User: The target is BolA-like protein 3: MRSIFFRNKQLPWLLQRSQYTTEDKTEGEQRLLQILREKFPGLSAVHVEDVSGGCGSMYDVQIEAEEFRGKRTVMQHRMVNEALKCEIENMHGLRISTSVPDTSS
The starting binder is this minibinder: MEFKKLTLEEVVDLAVEKYAERHGDENEEAVRKFYRRIFKRIAEELGASDKFYVSAEELDGHHVFIIMPKEDDEENQVELVFGPGYFDFLEEQ

In silico complex, binder last:
Amino acid sequence: MRSIFFRNKQLPWLLQRSQYTTEDKTEGEQRLLQILREKFPGLSAVHVEDVSGGCGSMYDVQIEAEEFRGKRTVMQHRMVNEALKCEIENMHGLRISTSVPDTSS
Amino acid sequence: MEFKKLTLEEVVDLAVEKYAERHGDENEEAVRKFYRRIFKRIAEELGASDKFYVSAEELDGHHVFIIMPKEDDEENQVELVFGPGYFDFLEEQ
Repeated sequence: MRSIFFRNKQLPWLLQRSQYTTEDKTEGEQRLLQILREKFPGLSAVHVEDVSGGCGSMYDVQIEAEEFRGKRTVMQHRMVNEALKCEIENMHGLRISTSVPDTSS
Repeated sequence: MEFKKLTLEEVVDLAVEKYAERHGDENEEAVRKFYRRIFKRIAEELGASDKFYVSAEELDGHHVFIIMPKEDDEENQVELVFGPGYFDFLEEQ
């Protein structure tokens, strides 16, 4: 019998956050972080990583924000895509992962 | 949207095909190597089996791949957006 693991919709790689501070981020990573903070005031967690070796061609974006609550996951991703639309024009690709913050109770 | 159950290599093939539709088949080997690396990383991070549920669409001139490790697993759904940018770092590989 196969066990099915139910993962919380938390972003587990954010818990490993060796680079979640802006002080060590590339200029591209910092710009994406700034845009996400501006576009999502309900943001509770965010991780942006240049996964193209520093070239700015490919980014991994992981974001947890209250604005996603009540929306299907594809709509959550579309909100992030729209927020970064101008930046995507200058990169090859973007990975988007989203989650809704846990309730306080 | 429609999700297809694909292996890693099938997802890579689809991505290369979509890239070629826009940019031609120049550098296909490098493009394939790039996509294989990206999708393999996603499979590992999601704890996916040997197959994924994948939807490929076009949005505002970008290729969008929506991936789930299991059927209807929206909590682990990720989106990959590939824009028109050139693969500069592929030439170094």
How does it sit?

Model: All structures and binding changes here are computed, not measured. The binder's fourth strand pairs with the target's edge strand, hydrogen-bonding backbone to backbone with target Leu94 and Ile96. Its second helix covers target Met58 and forms salt bridges with target Glu49 and Arg95. Binder Tyr19, Phe82 and Phe87 gather around His92 in a target loop.

User: Characterise the effect of Glu45Arg+Glu79Phe on binding.

Model: Very unfavourable: predicted binding suffers badly, with no reliable pose. Glu45, in the second helix, pairs with target Arg95, and Glu79, in the fourth strand, with target Arg78. The variant forfeits both acids and may set arginine against arginine, though neither mutation can be blamed individually.

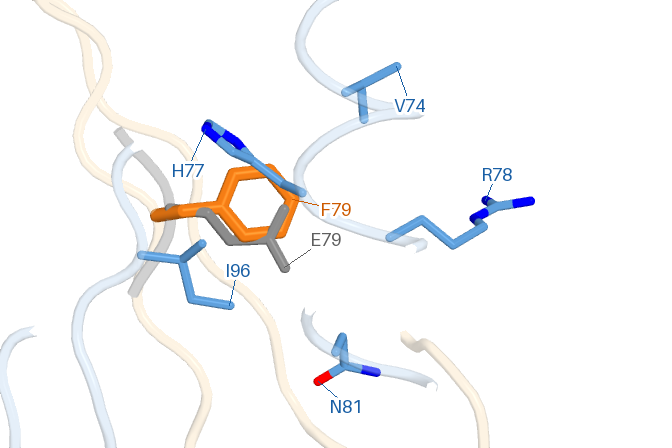
Glu79Phe near target His77, Arg78 and Ile96, with the old side chain gray, the new one orange and target residues blue. The close-ups each come from a single predicted structure, whose polar contacts are dashed; the text counts only contacts that most of the models share.

User: How does Glu45Asp compare with the starting design?

Model: It outperforms it in predicted affinity and becomes the current lead. Aspartate keeps the salt bridge to target Arg95 and also packs against it. The shorter acid seems to fit this spot more snugly.

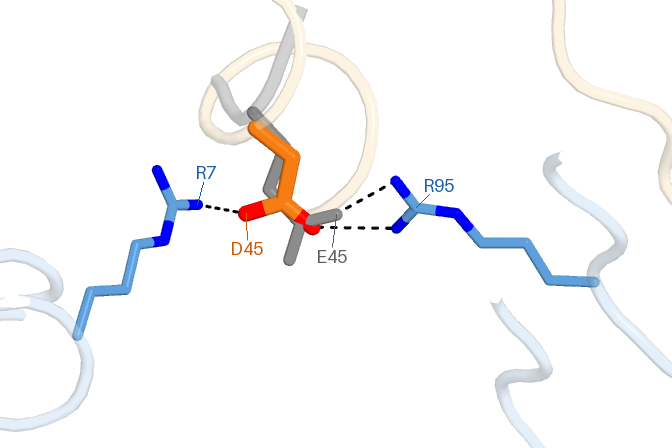
Glu45Asp with target Arg7 and Arg95.

User: Should I worry about Leu80Arg?

Model: Yes, binding is predicted to worsen sharply, and no dependable pose emerges. Leu80, in the fourth strand, rests against target Arg95, so a positive charge there probably meets repulsion.

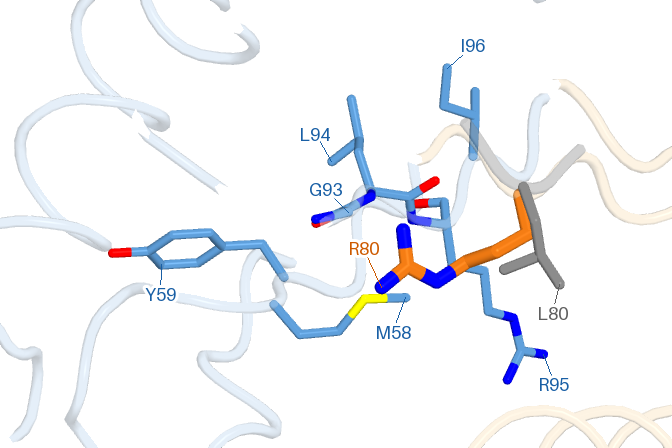
Leu80Arg, laid onto the earlier pose, near target Met58, Leu94 and Arg95.

User: With His62Asn+Glu79His, would the binder hold on more firmly?

Model: No, far less firmly in the prediction, which finds no convincing pose. In the lead, third-strand His62 touches target Ile88 and hydrogen-bonds to target Glu89, while Glu79 lies against target His77. A ring at 79 may crowd the strand pairing, but this variant cannot separate the mutations.

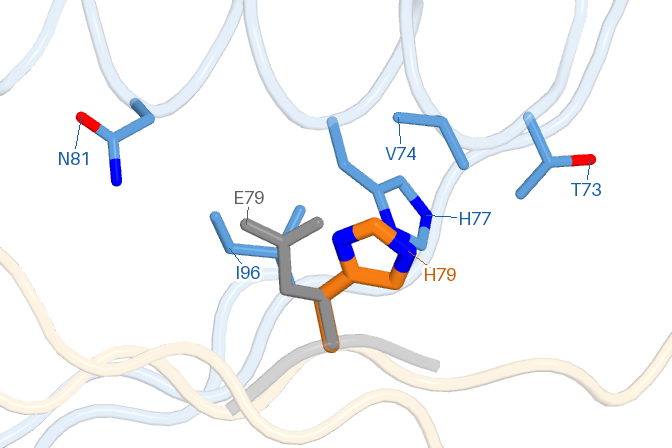
Glu79His near target His77, Asn81 and Ile96.

User: What is the effect of Val81Trp?

Model: Unfavourable: modelled binding weakens. This fourth-strand residue keeps its backbone bond to target Leu94, but its side chain trades target Ile88 for Asn81, and the binder shifts. Tryptophan is probably too bulky for the space valine fills.

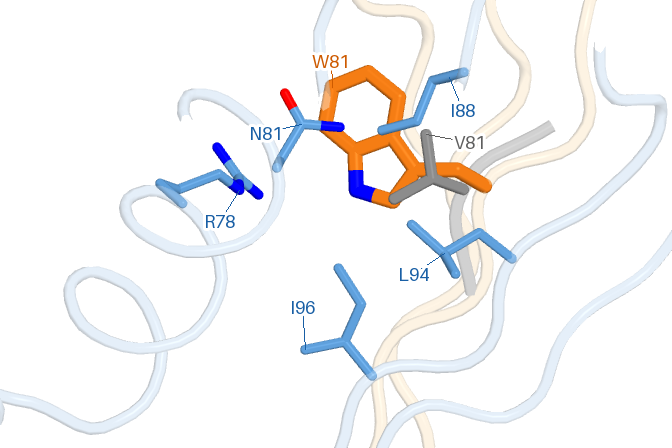
Val81Trp among target Asn81, Ile88 and Leu94.

User: How does Ile38Tyr+Glu79Ser measure up against the current lead?

Model: It beats it in predicted affinity and takes over as lead. In the second helix, Tyr38 retains isoleucine's contact with target Met58 and reaches target Asp60, packing against it and hydrogen-bonding to it. Ser79 keeps the backbone bond to target Ile96 and adds a hydrogen bond to target His77. Binder Tyr35 also engages target His92. Either mutation could account for the gain.

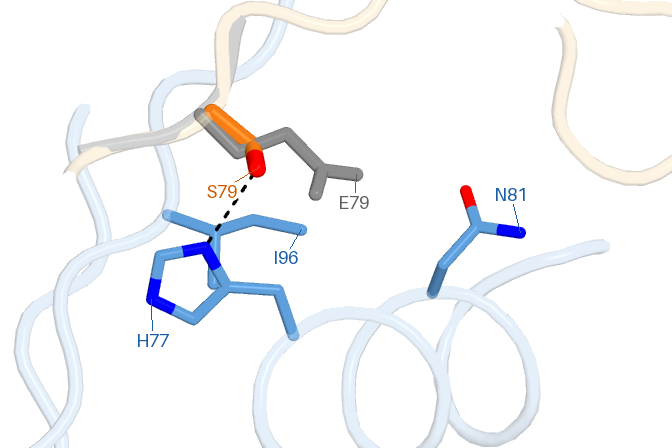
Glu79Ser beside target His77, Asn81 and Ile96.

User: Is His23Tyr+Tyr38Gln cause for concern?

Model: Yes, binding is expected to fall steeply. Position 23, in the first helix, loses its faint touch on target His92. Gln38 merely grazes target Met58 and lets go of target Asp60. The pose shifts, and binder Tyr19 and Tyr35 lose contacts with target His92. The missing ring at 38 is a plausible cause, though not isolated here.

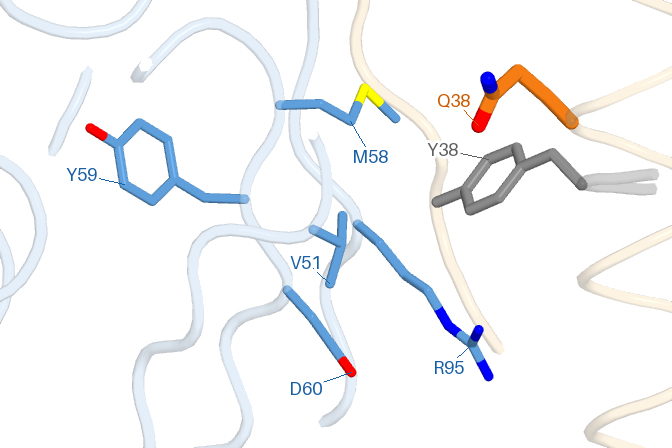
Tyr38Gln near target Met58, Asp60 and Arg95.

User: Would Tyr38Ser give a firmer hold?

Model: No, a much weaker one is predicted. Serine makes no lasting target contact, and binder Tyr19 and Tyr35 again leave target His92. A hydroxyl apparently achieves little without the ring that covers target Met58 and carries it to target Asp60.

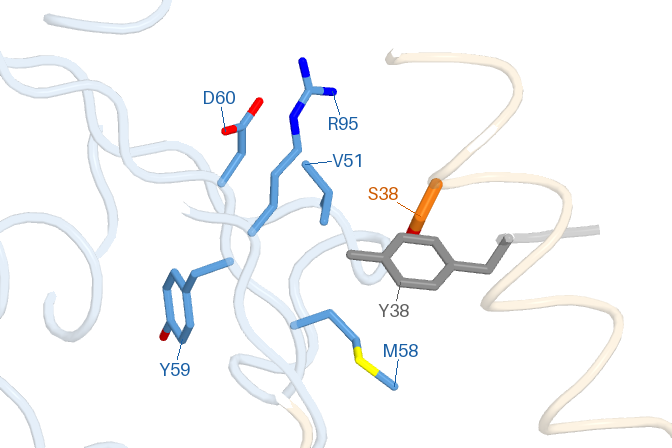
Tyr38Ser near target Val51, Met58 and Asp60.

User: Characterise Val31Leu+Lys33Arg.

Model: Favourable: predicted binding improves, making this the current lead. Neither second-helix position has steady target contact beforehand; afterwards Leu31 just brushes target His92 and Arg33 still has none. Elsewhere, binder Asp88 bonds to target Ser57, and binder Leu90 meets target Ser52 and Cys55. The benefit may be indirect, and the contacts single out neither mutation.

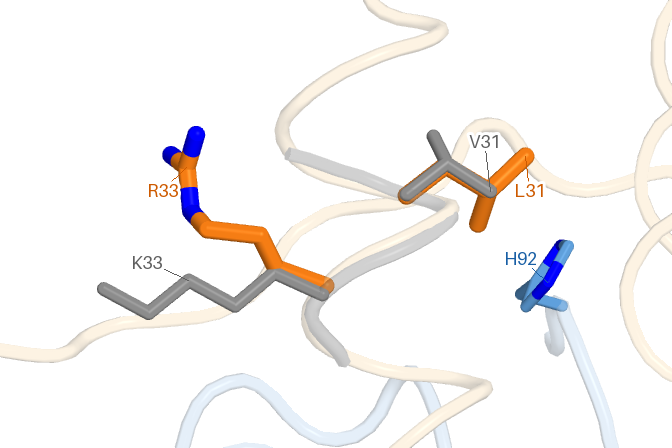
Val31Leu+Lys33Arg with target His92.

User: Where does Tyr38Ala stand against the lead?

Model: It falls far short in modelled affinity. Alanine hardly reaches target Met58 and cannot bond to target Asp60. The binder shifts, and its Phe34, Tyr86 and Phe89 replace Tyr19 and Tyr35 at target His92. This suggests Tyr38 helps set the whole pose.

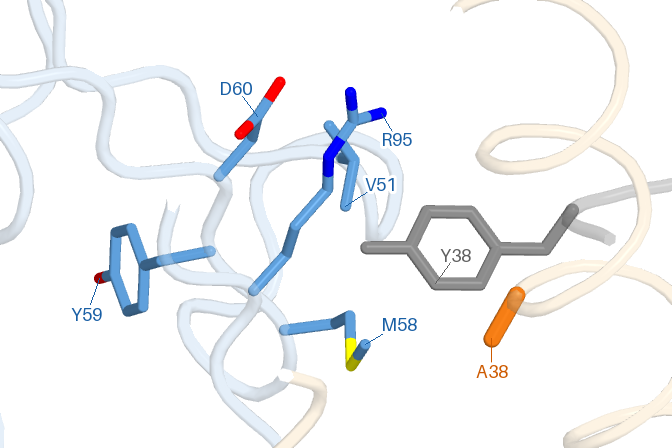
Tyr38Ala near target Met58, Tyr59 and Asp60.

User: Need I worry about Leu59Ser+Ser79Gly?

Model: Yes, predicted binding drops heavily. Leu59, in the second strand, packs against target Arg78 and Asn81, and serine loses both. Gly79 retains backbone bonds to target His77 and Ile96 but has no side chain to pack against His77. Lost packing or a floppier strand could each contribute.

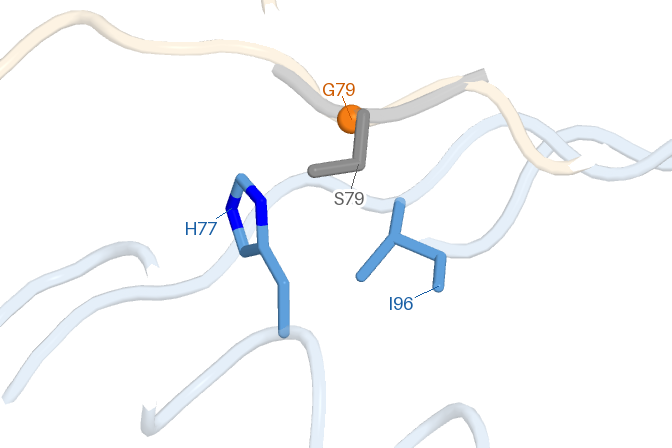
Ser79Gly beside target His77 and Ile96.

User: Would Phe82Arg+Pro84Ala tighten the grip?

Model: No, it is expected to loosen greatly. Phe82, in the fourth strand, only skims target His92, and arginine makes similarly faint contacts there and with target Ile88 and Gly93. In the following loop, position 84 swaps packing on target Glu89 for a backbone bond to target Met91. These changes hardly explain so large a loss; the strand and loop may be less well braced.

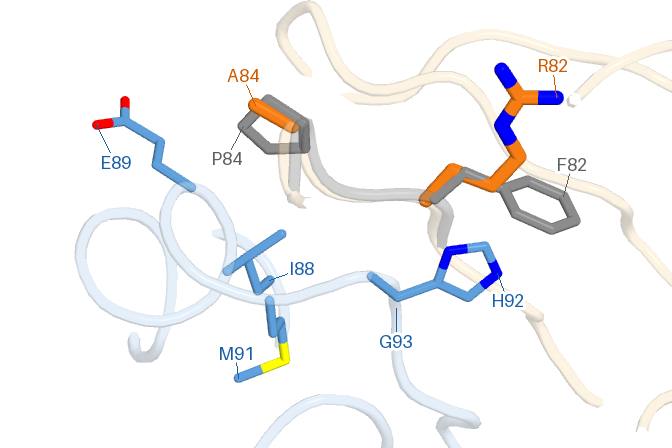
Phe82Arg+Pro84Ala near target Ile88, Glu89, Met91 and His92.

User: What does Tyr38Leu+Phe87Tyr do to binding?

Model: It is strongly unfavourable in the prediction. Leu38 still covers target Met58 but loses target Asp60, while loop residue 87 comes away from target His92. The pose shifts, and binder Tyr19 and Tyr35 leave that histidine too. This resembles the other replacements of Tyr38, although Phe87Tyr may share the blame.

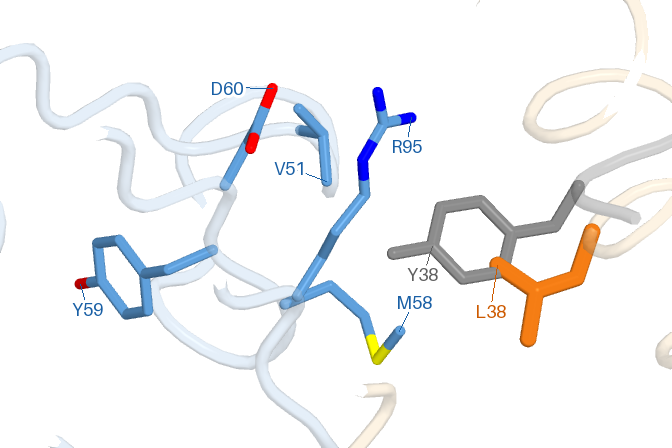
Tyr38Leu near target Met58, Asp60 and Arg95.

User: How does His62Asn alone compare with the current lead?

Model: It comes out ahead in predicted affinity and is carried forward. Asparagine gives up histidine's hydrogen bond to target Glu89 and only grazes target Ile88, while binder Ser79 gains a backbone bond to target His77. The contacts do not clearly explain the gain. It does suggest that Glu79His drove the earlier pair's loss, though the background differs.

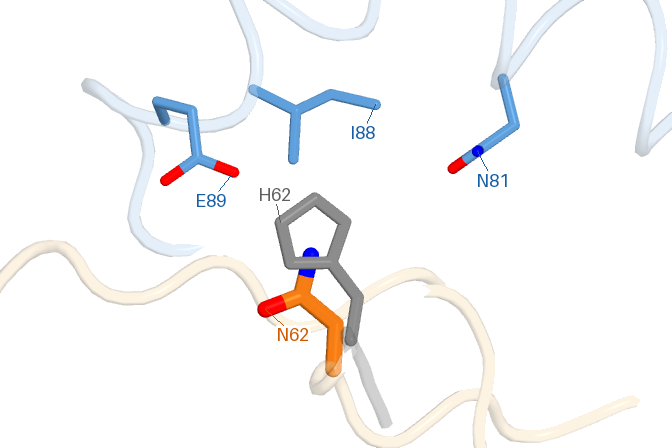
His62Asn near target Asn81, Ile88 and Glu89.

User: Should Ala56Thr concern me?

Model: Yes, binding is predicted to decline. Neither residue at this second-strand position steadily touches the target. Binder Glu57 and Leu59 gain contacts with target Arg78, but binder Tyr38 and Tyr35 lose their hydrogen bonds to target Asp60 and His92. The branched side chain may subtly alter the binder's own packing.

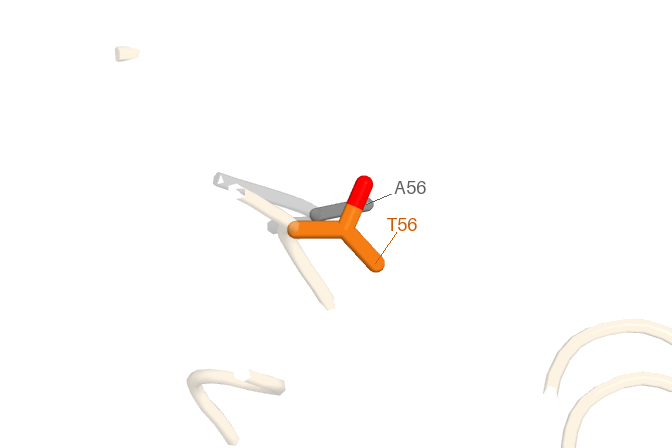
Ala56Thr, with the old binder laid onto the new pose and no target residue close enough to draw.

User: Would the binder hold more firmly with Leu80Met?

Model: No, about as firmly as before in the prediction, so the lead stays. Methionine keeps the packing on target Arg95 and adds target Leu94. Binder Tyr38 exchanges its bond to target Asp60 for one to the backbone of target Val51, and contacts around target His92 reshuffle. Gains and losses appear to cancel.

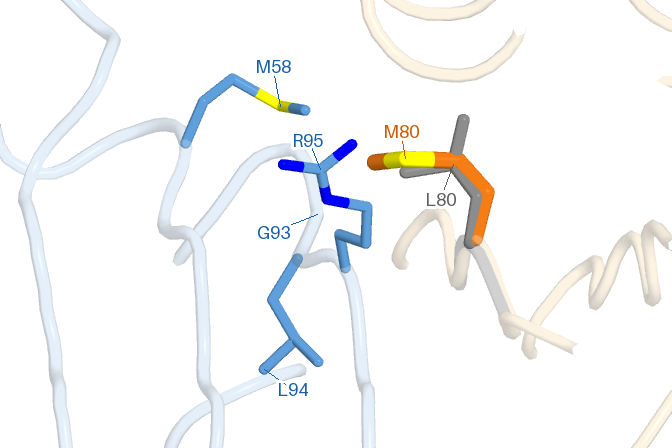
Leu80Met beside target Met58, Leu94 and Arg95.

User: Which design is best overall, and what does this target want?

Model: The best carries Val31Leu+Lys33Arg+Ile38Tyr+Glu45Asp+His62Asn+Glu79Ser, with a confidently modelled interface and far better predicted binding than the start.

Its sequence is: MEFKKLTLEEVVDLAVEKYAERHGDENEEALRRFYRRYFKRIAEDLGASDKFYVSAEELDGNHVFIIMPKEDDEENQVSLVFGPGYFDFLEEQ

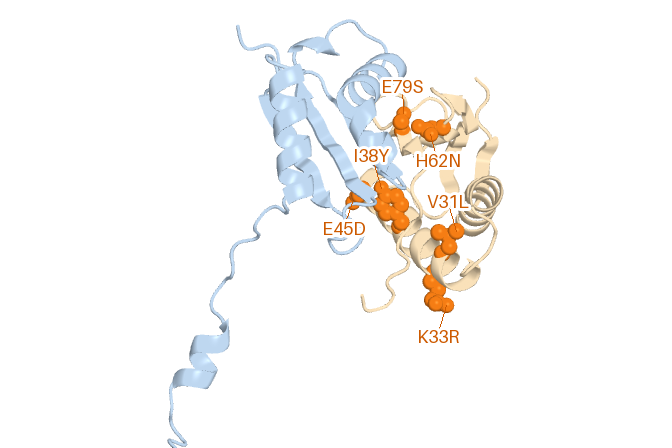
The final complex, target pale blue and binder pale orange, with side chains that differ from the start as orange spheres.

The predictions favour a binder strand paired with target Leu94 and Ile96. Along it, they prefer a small polar serine at 79 facing target His77, an uncharged hydrophobic leucine or methionine at 80 against target Arg95, and a compact valine at 81 against target Ile88.

On the second helix, they favour tyrosine at 38, spanning target Met58 and Asp60, and a short acid at 45 for target Arg95. Binder Tyr19 and Tyr35 flank target His92, and asparagine is preferred to histidine at binder position 62.

They disfavour shrinking Tyr38, arginine at 80, tryptophan at 81 and threonine at 56. Rings at 79, arginine at 45 and replacements of Leu59, Phe82, Pro84 or Phe87 also look risky, though that evidence comes only from paired mutations.